# Designing an antibody Fv against RecX

The target was the regulatory protein RecX, a bacterial modulator of the recombinase RecA, and the sequence used may cover only one domain of it. The site was a mostly helical surface rich in arginine and lysine.

Target sequence: MADEVLSRFEEVGLINDSAFADAWVESRHHGRGLARRALARELRTKGVDSALIDEAVAQLDSEQEEATARELVARKLRSTRGLDRDKRLRRLAGMLARKGYPEGMALRVVRQALEGEDTEGLEDEGY

Starting Fv: VH: QVQLVQSGAEVKKPGSSVKVSCKASGYIFKLYETNWVRQAPGQGLEWMGRVWAYFDSIDYAEKFKKRVTITADKSTSTAYMELSSLRSEDTAVYYCARDDDDGEVPAYWGQGTLVTVSS VL: EIVLTQSPDFQSVTPKEKVTITCSANSALKTIYWYQQKPDQSPKLWVHGNSKLESGVPSRFSGSGSGTDFTLTINSLEAEDAATYYCHHVDDNTDTFGGGTKVEIK

Predicted structure:
Amino acid sequence: MADEVLSRFEEVGLINDSAFADAWVESRHHGRGLARRALARELRTKGVDSALIDEAVAQLDSEQEEATARELVARKLRSTRGLDRDKRLRRLAGMLARKGYPEGMALRVVRQALEGEDTEGLEDEGY
Amino acid sequence: QVQLVQSGAEVKKPGSSVKVSCKASGYIFKLYETNWVRQAPGQGLEWMGRVWAYFDSIDYAEKFKKRVTITADKSTSTAYMELSSLRSEDTAVYYCARDDDDGEVPAYWGQGTLVTVSS
Amino acid sequence: EIVLTQSPDFQSVTPKEKVTITCSANSALKTIYWYQQKPDQSPKLWVHGNSKLESGVPSRFSGSGSGTDFTLTINSLEAEDAATYYCHHVDDNTDTFGGGTKVEIK
Repeated sequence: MADEVLSRFEEVGLINDSAFADAWVESRHHGRGLARRALARELRTKGVDSALIDEAVAQLDSEQEEATARELVARKLRSTRGLDRDKRLRRLAGMLARKGYPEGMALRVVRQALEGEDTEGLEDEGY
Repeated sequence: QVQLVQSGAEVKKPGSSVKVSCKASGYIFKLYETNWVRQAPGQGLEWMGRVWAYFDSIDYAEKFKKRVTITADKSTSTAYMELSSLRSEDTAVYYCARDDDDGEVPAYWGQGTLVTVSS
Repeated sequence: EIVLTQSPDFQSVTPKEKVTITCSANSALKTIYWYQQKPDQSPKLWVHGNSKLESGVPSRFSGSGSGTDFTLTINSLEAEDAATYYCHHVDDNTDTFGGGTKVEIK
């Protein structure tokens, strides 16, 4: 009886933490472009249990992360014009790293974006 | 909270070297560039160089390139600046500074380290 | 090499009056930054980019300019604004600071 009531409180508390973590992941990924590593760090700082963190960030997969990374790079790409290619690579990949993106993905996404810009630049020069 | 704590003041003789440390806390050290800037008494700010541990990337100001060595230790979250062949005009306060959250310009500064070079 | 020249080197200004500090570059720049430094303190980033005030910077400060000429303005000087102000530019390989402008209360 008393134990059952306490168990219900714990379940509601656990469910509330789960709902908080899910809302946090949705808000910060779409609002700030944070990847799973960064989201997990923030939730840990908020005191959310590690099992709930793992469950919440699992709603993002690598394909969703990569799509967001490409969008972030596309928005920043023009602001790095004027720097040499190695500086641009470091600036853009560093931005992704700070948002929690894996290093391999970050470098791949940025290299592809710079290569695509080079092709557009050649087309522009042609006219 | 972002904090940079520098090593203490030093008195050096001309021709010697000094190595100033900058201990970072409150952030992931390797993900941000750390700059070194000095200020001679009554003078302006002078950028010396920067290190980015994430990429093992180091840039030096041309004026200091031959005498300064900047390093970083990811395991201790500490940046170092070593200036060799000291002269009296190297007497200055030496600052470390982390770039802002966007990685564009120095924004979080250490307390400064006074290095006095006298014979 | 980029050279930033600030003017004037020094101003003594009556409280509530306008302060104008200029920063001139030897070539066209897209972006410069401003720092405030009080005696015995580390510099503080004050204006991000040409015109964006950092958090906590009073609205009496404004930054403007483009090309080779940039300006920091204090519309109505307060006592706590007495400081040295530096303009700053970052390029691929180096940072460059202006020589500074010291502002004092008359």

On the target, helices supplied the basic R41, K76, R78, K87, R90, R91 and R98, the small S79, A93, G94 and A97, and the acidic E103. A loop contributed G82, L83 and D84. Binder residues are marked HC (heavy chain) or LC (light chain) and numbered sequentially along each chain, not by an antibody numbering scheme. Residues without a chain label belong to the target.

All structures and outcomes here were computed, and none was tested by experiment. Each trial mutated the running best, initially the starting Fv, and was compared with it.

## Trial 1: HC Y54F

HC Y54F was predicted to impair binding. In CDR-H2, the tyrosine lay against A97 and E103, and phenylalanine kept those contacts, so they do not explain the decline. The lost hydroxyl may have suited the polar surroundings of E103, although no hydrogen bond was seen. The starting Fv remained the running best.

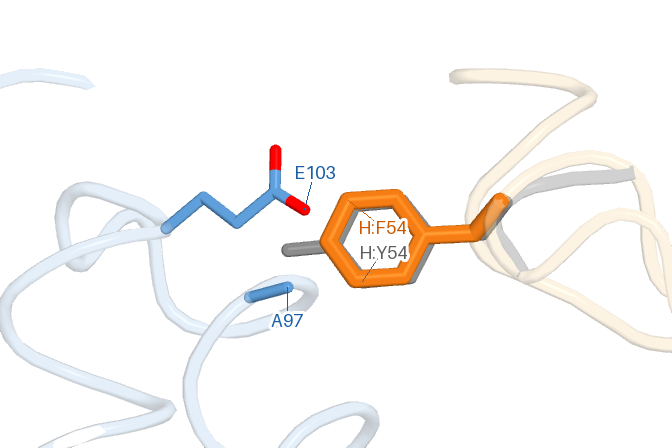
HC Y54F beside A97 and E103, with the old side chain in gray, the new one in orange and target residues in blue. In every panel, a dashed line is a polar contact in that particular model; only those that persist from model to model count as bonds in the text.

## Trial 2: HC F55Y

With HC F55Y, computed binding went down sharply. This CDR-H2 phenylalanine had rested on R90, A93 and G94, where small residues leave a flat patch of helix for a ring to cover. The tyrosine variant could not be placed reliably on the target. Its hydroxyl plausibly lacked room or a polar partner there, and the mutation was dropped.

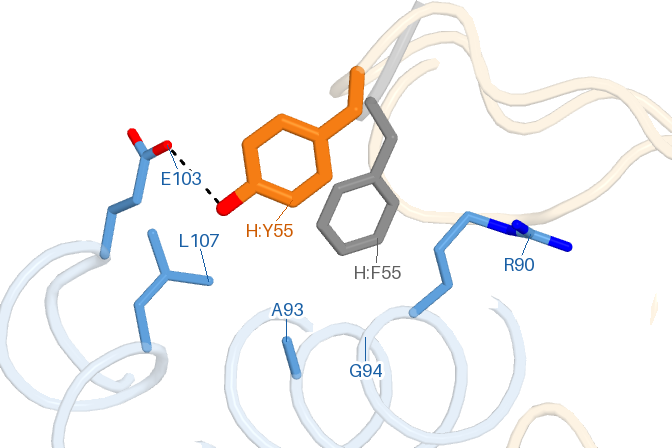
HC F55Y with R90, A93, G94, E103 and L107.

## Trial 3: HC Y54N + LC D92G

The calculation strongly disfavored HC Y54N + LC D92G, and the pair was discarded. Asparagine removed the ring that covered A97 and E103. In CDR-L3, LC D92 had touched L83 and made a backbone hydrogen bond to K87, while sitting near the like charge of D84. Glycine removed that charge but would also have loosened the loop. No dependable pose emerged, and the two effects could not be separated.

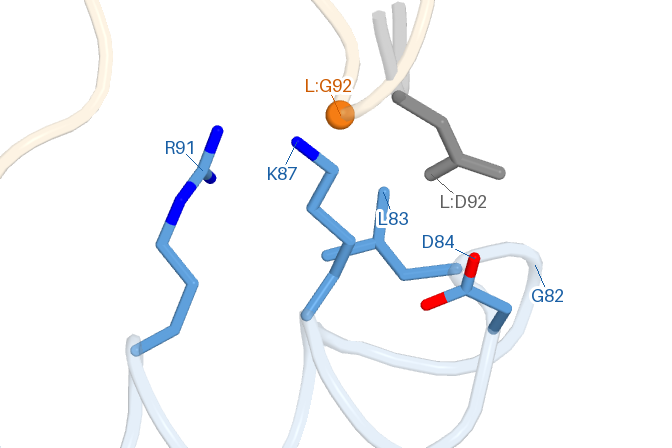
LC D92G, laid onto the earlier design's pose, near L83, D84 and K87.

## Trial 4: HC W52N

The HC W52N variant was expected to be a much weaker binder. The CDR-H2 tryptophan had lain across R90 and G94, and without it the binding mode became uncertain. A broad indole can stack along an arginine and approach the backbone at a glycine, which a small amide probably could not reproduce. Tryptophan was retained.

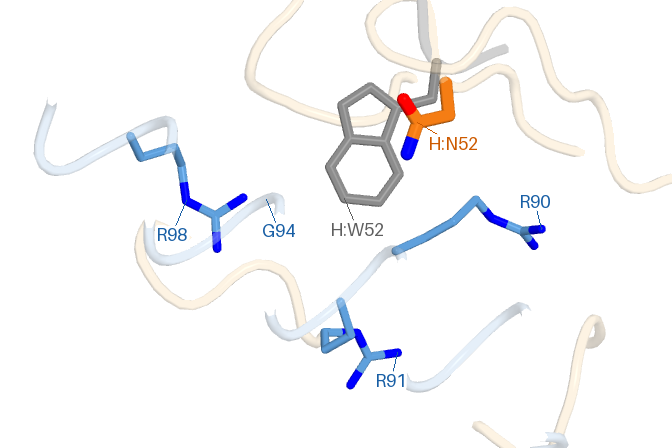
HC W52N with R90, R91, G94 and R98.

## Trial 5: LC N93G

LC N93G left computed binding essentially unchanged. The CDR-L3 asparagine had only grazed K87, and glycine made no persistent contact. Neighboring LC D92 also lost its contact with L83 and its backbone hydrogen bond to K87, suggesting that these interactions contributed little. The running best stayed as it was.

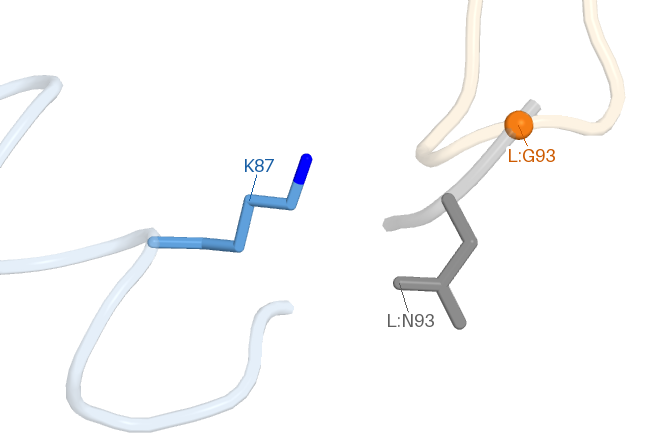
LC N93G near K87.

## Trial 6: HC Y32S + HC Y54R

HC Y32S + HC Y54R was predicted to diminish binding severely. The mutations removed a CDR-H1 ring from R98 and a CDR-H2 ring from A97 and E103, and the model no longer settled on a pose. Arginine might in principle have paired with E103, but it also brought positive charge to a basic surface. Either mutation could have been responsible, and neither was kept.

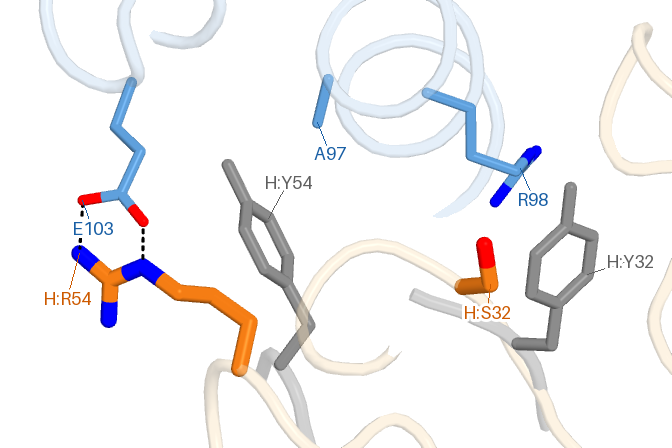
HC Y32S + HC Y54R around A97, R98 and E103.

## Trial 7: HC L31S + HC G103H

Computed binding fell steeply with HC L31S + HC G103H. The CDR-H1 leucine had nestled against A97 and R98, while the CDR-H3 glycine only brushed R91 and R98. The variant's placement was unreliable. Serine may have given up useful nonpolar contact, histidine may have crowded the arginines, or both. The pair was set aside.

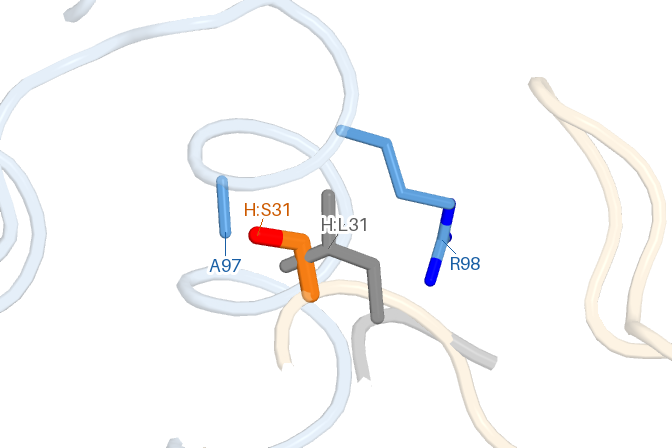
HC L31S with A97 and R98.

## Trial 8: HC Y32S + LC V90I

HC Y32S + LC V90I was heavily disfavored by the calculation and was not carried forward. Serine again replaced the ring against R98, and isoleucine enlarged a CDR-L3 residue that had only light contact with R91. No clear binding mode was found. The shared decline with trial 6 hinted that HC Y32 mattered, but its mutation was never tried alone.

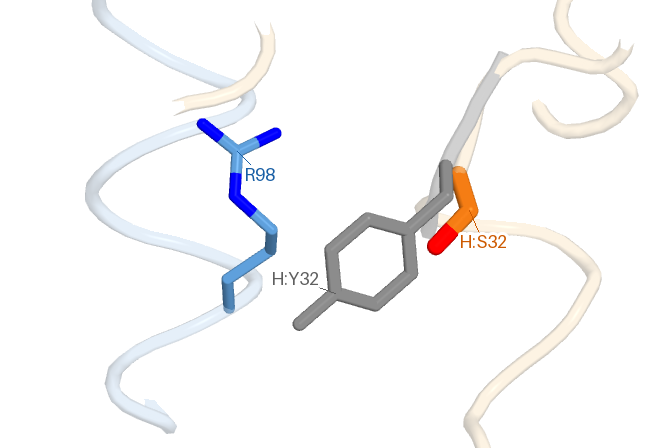
HC Y32S, laid onto the earlier design's pose, beside R98.

## Trial 9: LC D92Y + LC N93E

LC D92Y + LC N93E was predicted to impair binding greatly, leaving the running best in place. The old residues had lain by L83, D84 and K87, but the new ones could not be located with confidence. Tyrosine may have been too bulky beside the target loop, and glutamate may simply have moved the negative charge to another spot near D84.

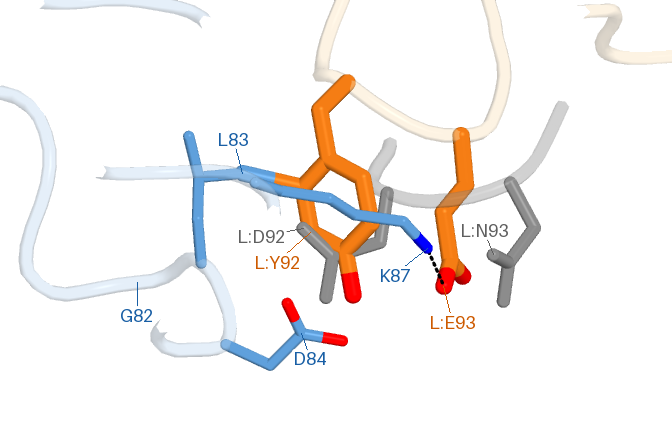
LC D92Y + LC N93E near G82, L83, D84 and K87.

## Trial 10: HC S57D + LC D92F

The HC S57D + LC D92F variant was expected to be a weaker binder. In CDR-H2, a serine that had skimmed R90 became an aspartate forming salt bridges with K87 and R91. LC F92 leaned on G82 in place of the aspartate's contacts with L83 and K87.

The wider interface shifted too. R91 gained a salt bridge with HC E33 and contact with HC W52, but came close to the like charge of HC R50. HC I28 left R41, HC F55 left A93, and HC D101 lost its backbone hydrogen bond to R98. The new salt bridges apparently did not compensate, and both mutations were dropped.

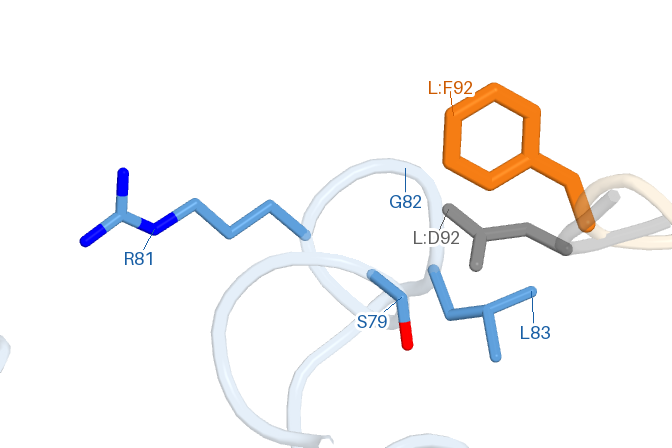
LC D92F, with the old binder laid onto the new pose, near S79, R81, G82 and L83.

## Trial 11: LC D91G

LC D91G was predicted to improve binding. The CDR-L3 aspartate had no lasting contact with the target, and glycine only just reached R91, so direct contacts explain little. Glycine may have let the loop relax, or removed a charge that lacked a good partner. This variant became the running best.

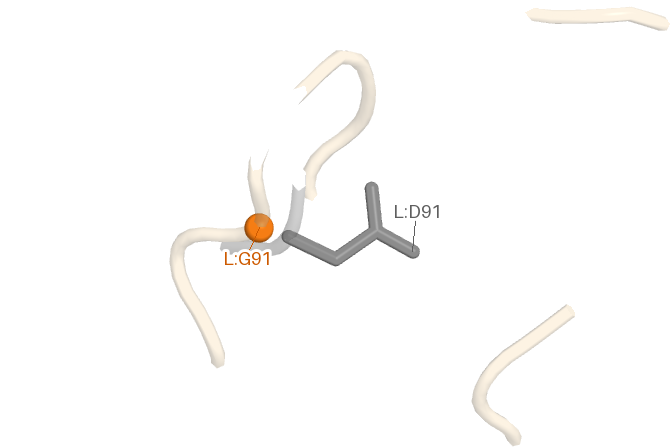
LC D91G, with no target residue close enough to be drawn.

## Trial 12: HC W52D + LC D92S

With HC W52D + LC D92S added, computed binding went far down, and no trustworthy pose remained. Aspartate replaced the indole over R90 and G94, while serine removed the negative charge near D84. Given trial 4, losing the tryptophan was the likelier cause, even with an acidic replacement facing an arginine. The running best kept only LC D91G.

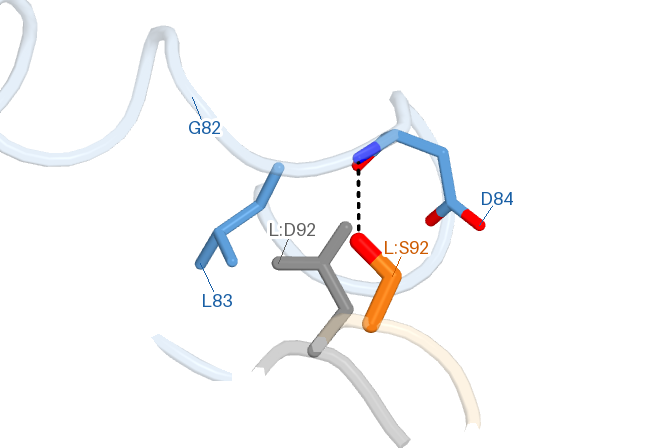
LC D92S near G82, L83 and D84.

## Trial 13: LC D92S + LC N93K

LC D92S + LC N93K was predicted to boost binding greatly. LC D92 had touched L83 and bonded to K87 but faced the like charge of D84. Serine instead sat against D84 and hydrogen-bonded to its backbone. LC N93 had no stable contact in the running best, whereas lysine formed a salt bridge with D84.

Elsewhere, HC L31 gained a backbone hydrogen bond to R98, and K87 switched its salt bridge from HC D59 to HC E33. Turning repulsion at D84 into attraction probably drove the gain, though neither mutation was isolated. Both joined LC D91G in the running best.

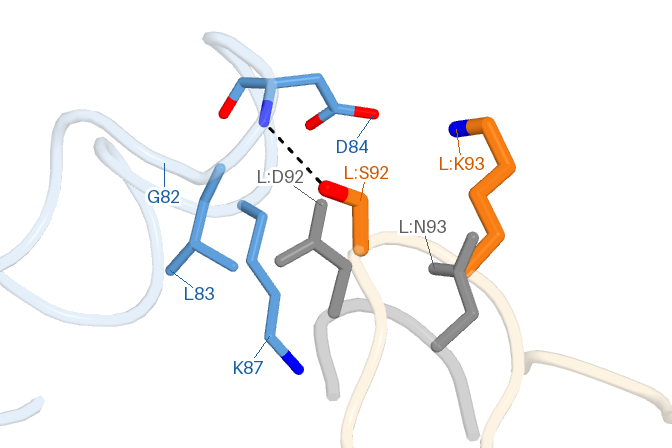
LC D92S + LC N93K with G82, L83, D84 and K87.

## Trial 14: HC Y54R + LC S92R

The calculation strongly disfavored HC Y54R + LC S92R. The mutations removed the ring on A97 and E103 and the serine fitted against D84, and the complex was no longer modelled with confidence. Each arginine had an acidic residue nearby, but their length and added positive charge may have suited this basic site poorly. Neither was adopted.

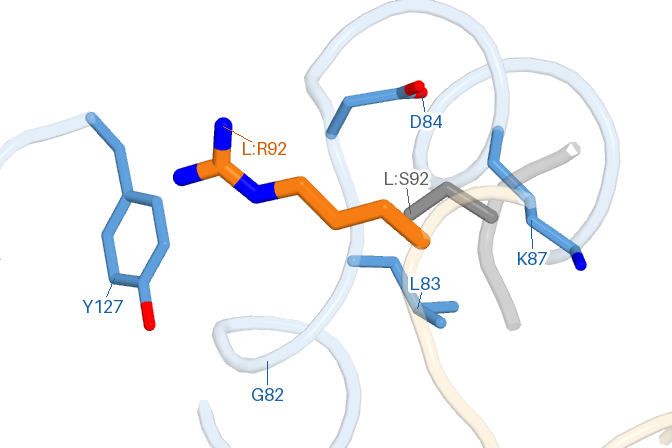
LC S92R near G82, L83, D84, K87 and Y127.

## Final design

The best design overall came from trial 13 and carried LC D91G + LC D92S + LC N93K. It had a confidently modelled interface and was expected to be a much stronger binder than the starting Fv.

Final Fv: VH: QVQLVQSGAEVKKPGSSVKVSCKASGYIFKLYETNWVRQAPGQGLEWMGRVWAYFDSIDYAEKFKKRVTITADKSTSTAYMELSSLRSEDTAVYYCARDDDDGEVPAYWGQGTLVTVSS VL: EIVLTQSPDFQSVTPKEKVTITCSANSALKTIYWYQQKPDQSPKLWVHGNSKLESGVPSRFSGSGSGTDFTLTINSLEAEDAATYYCHHVGSKTDTFGGGTKVEIK

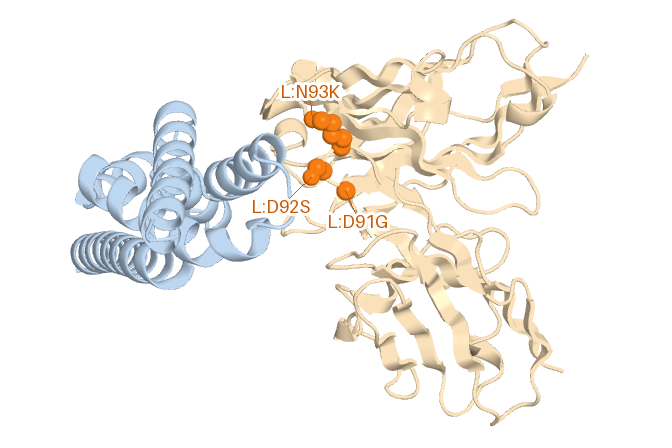
The whole final complex, with the target in pale blue, the binder in pale orange and side chains that differ from the start as orange spheres.

## What the predictions favored

The predictions favored an aromatic CDR-H2 over the helix running from R90 to E103. Single mutations supported tryptophan at HC 52, tyrosine at HC 54 and phenylalanine at HC 55. HC L31 and HC Y32 supplied nonpolar and aromatic contact around A97 and R98, though the evidence for them came only from paired mutations.

Charge was best matched locally. In the final model, acidic HC E33 and HC E104 paired with K87 and K76, and HC D102 and HC G103 made backbone hydrogen bonds to R98 and R91. At the acidic D84, the calculation favored a small polar residue at LC 92 together with lysine at LC 93, and it preferred glycine to aspartate at LC 91.

The changes to avoid, by these predictions, were shrinking HC W52 and swapping tyrosine and phenylalanine at HC 54 or HC 55. Every variant with a bulky residue at LC 92 or arginine at HC 54 was also disfavored, though always alongside another mutation. Extra salt bridges did not suffice when contacts elsewhere were lost.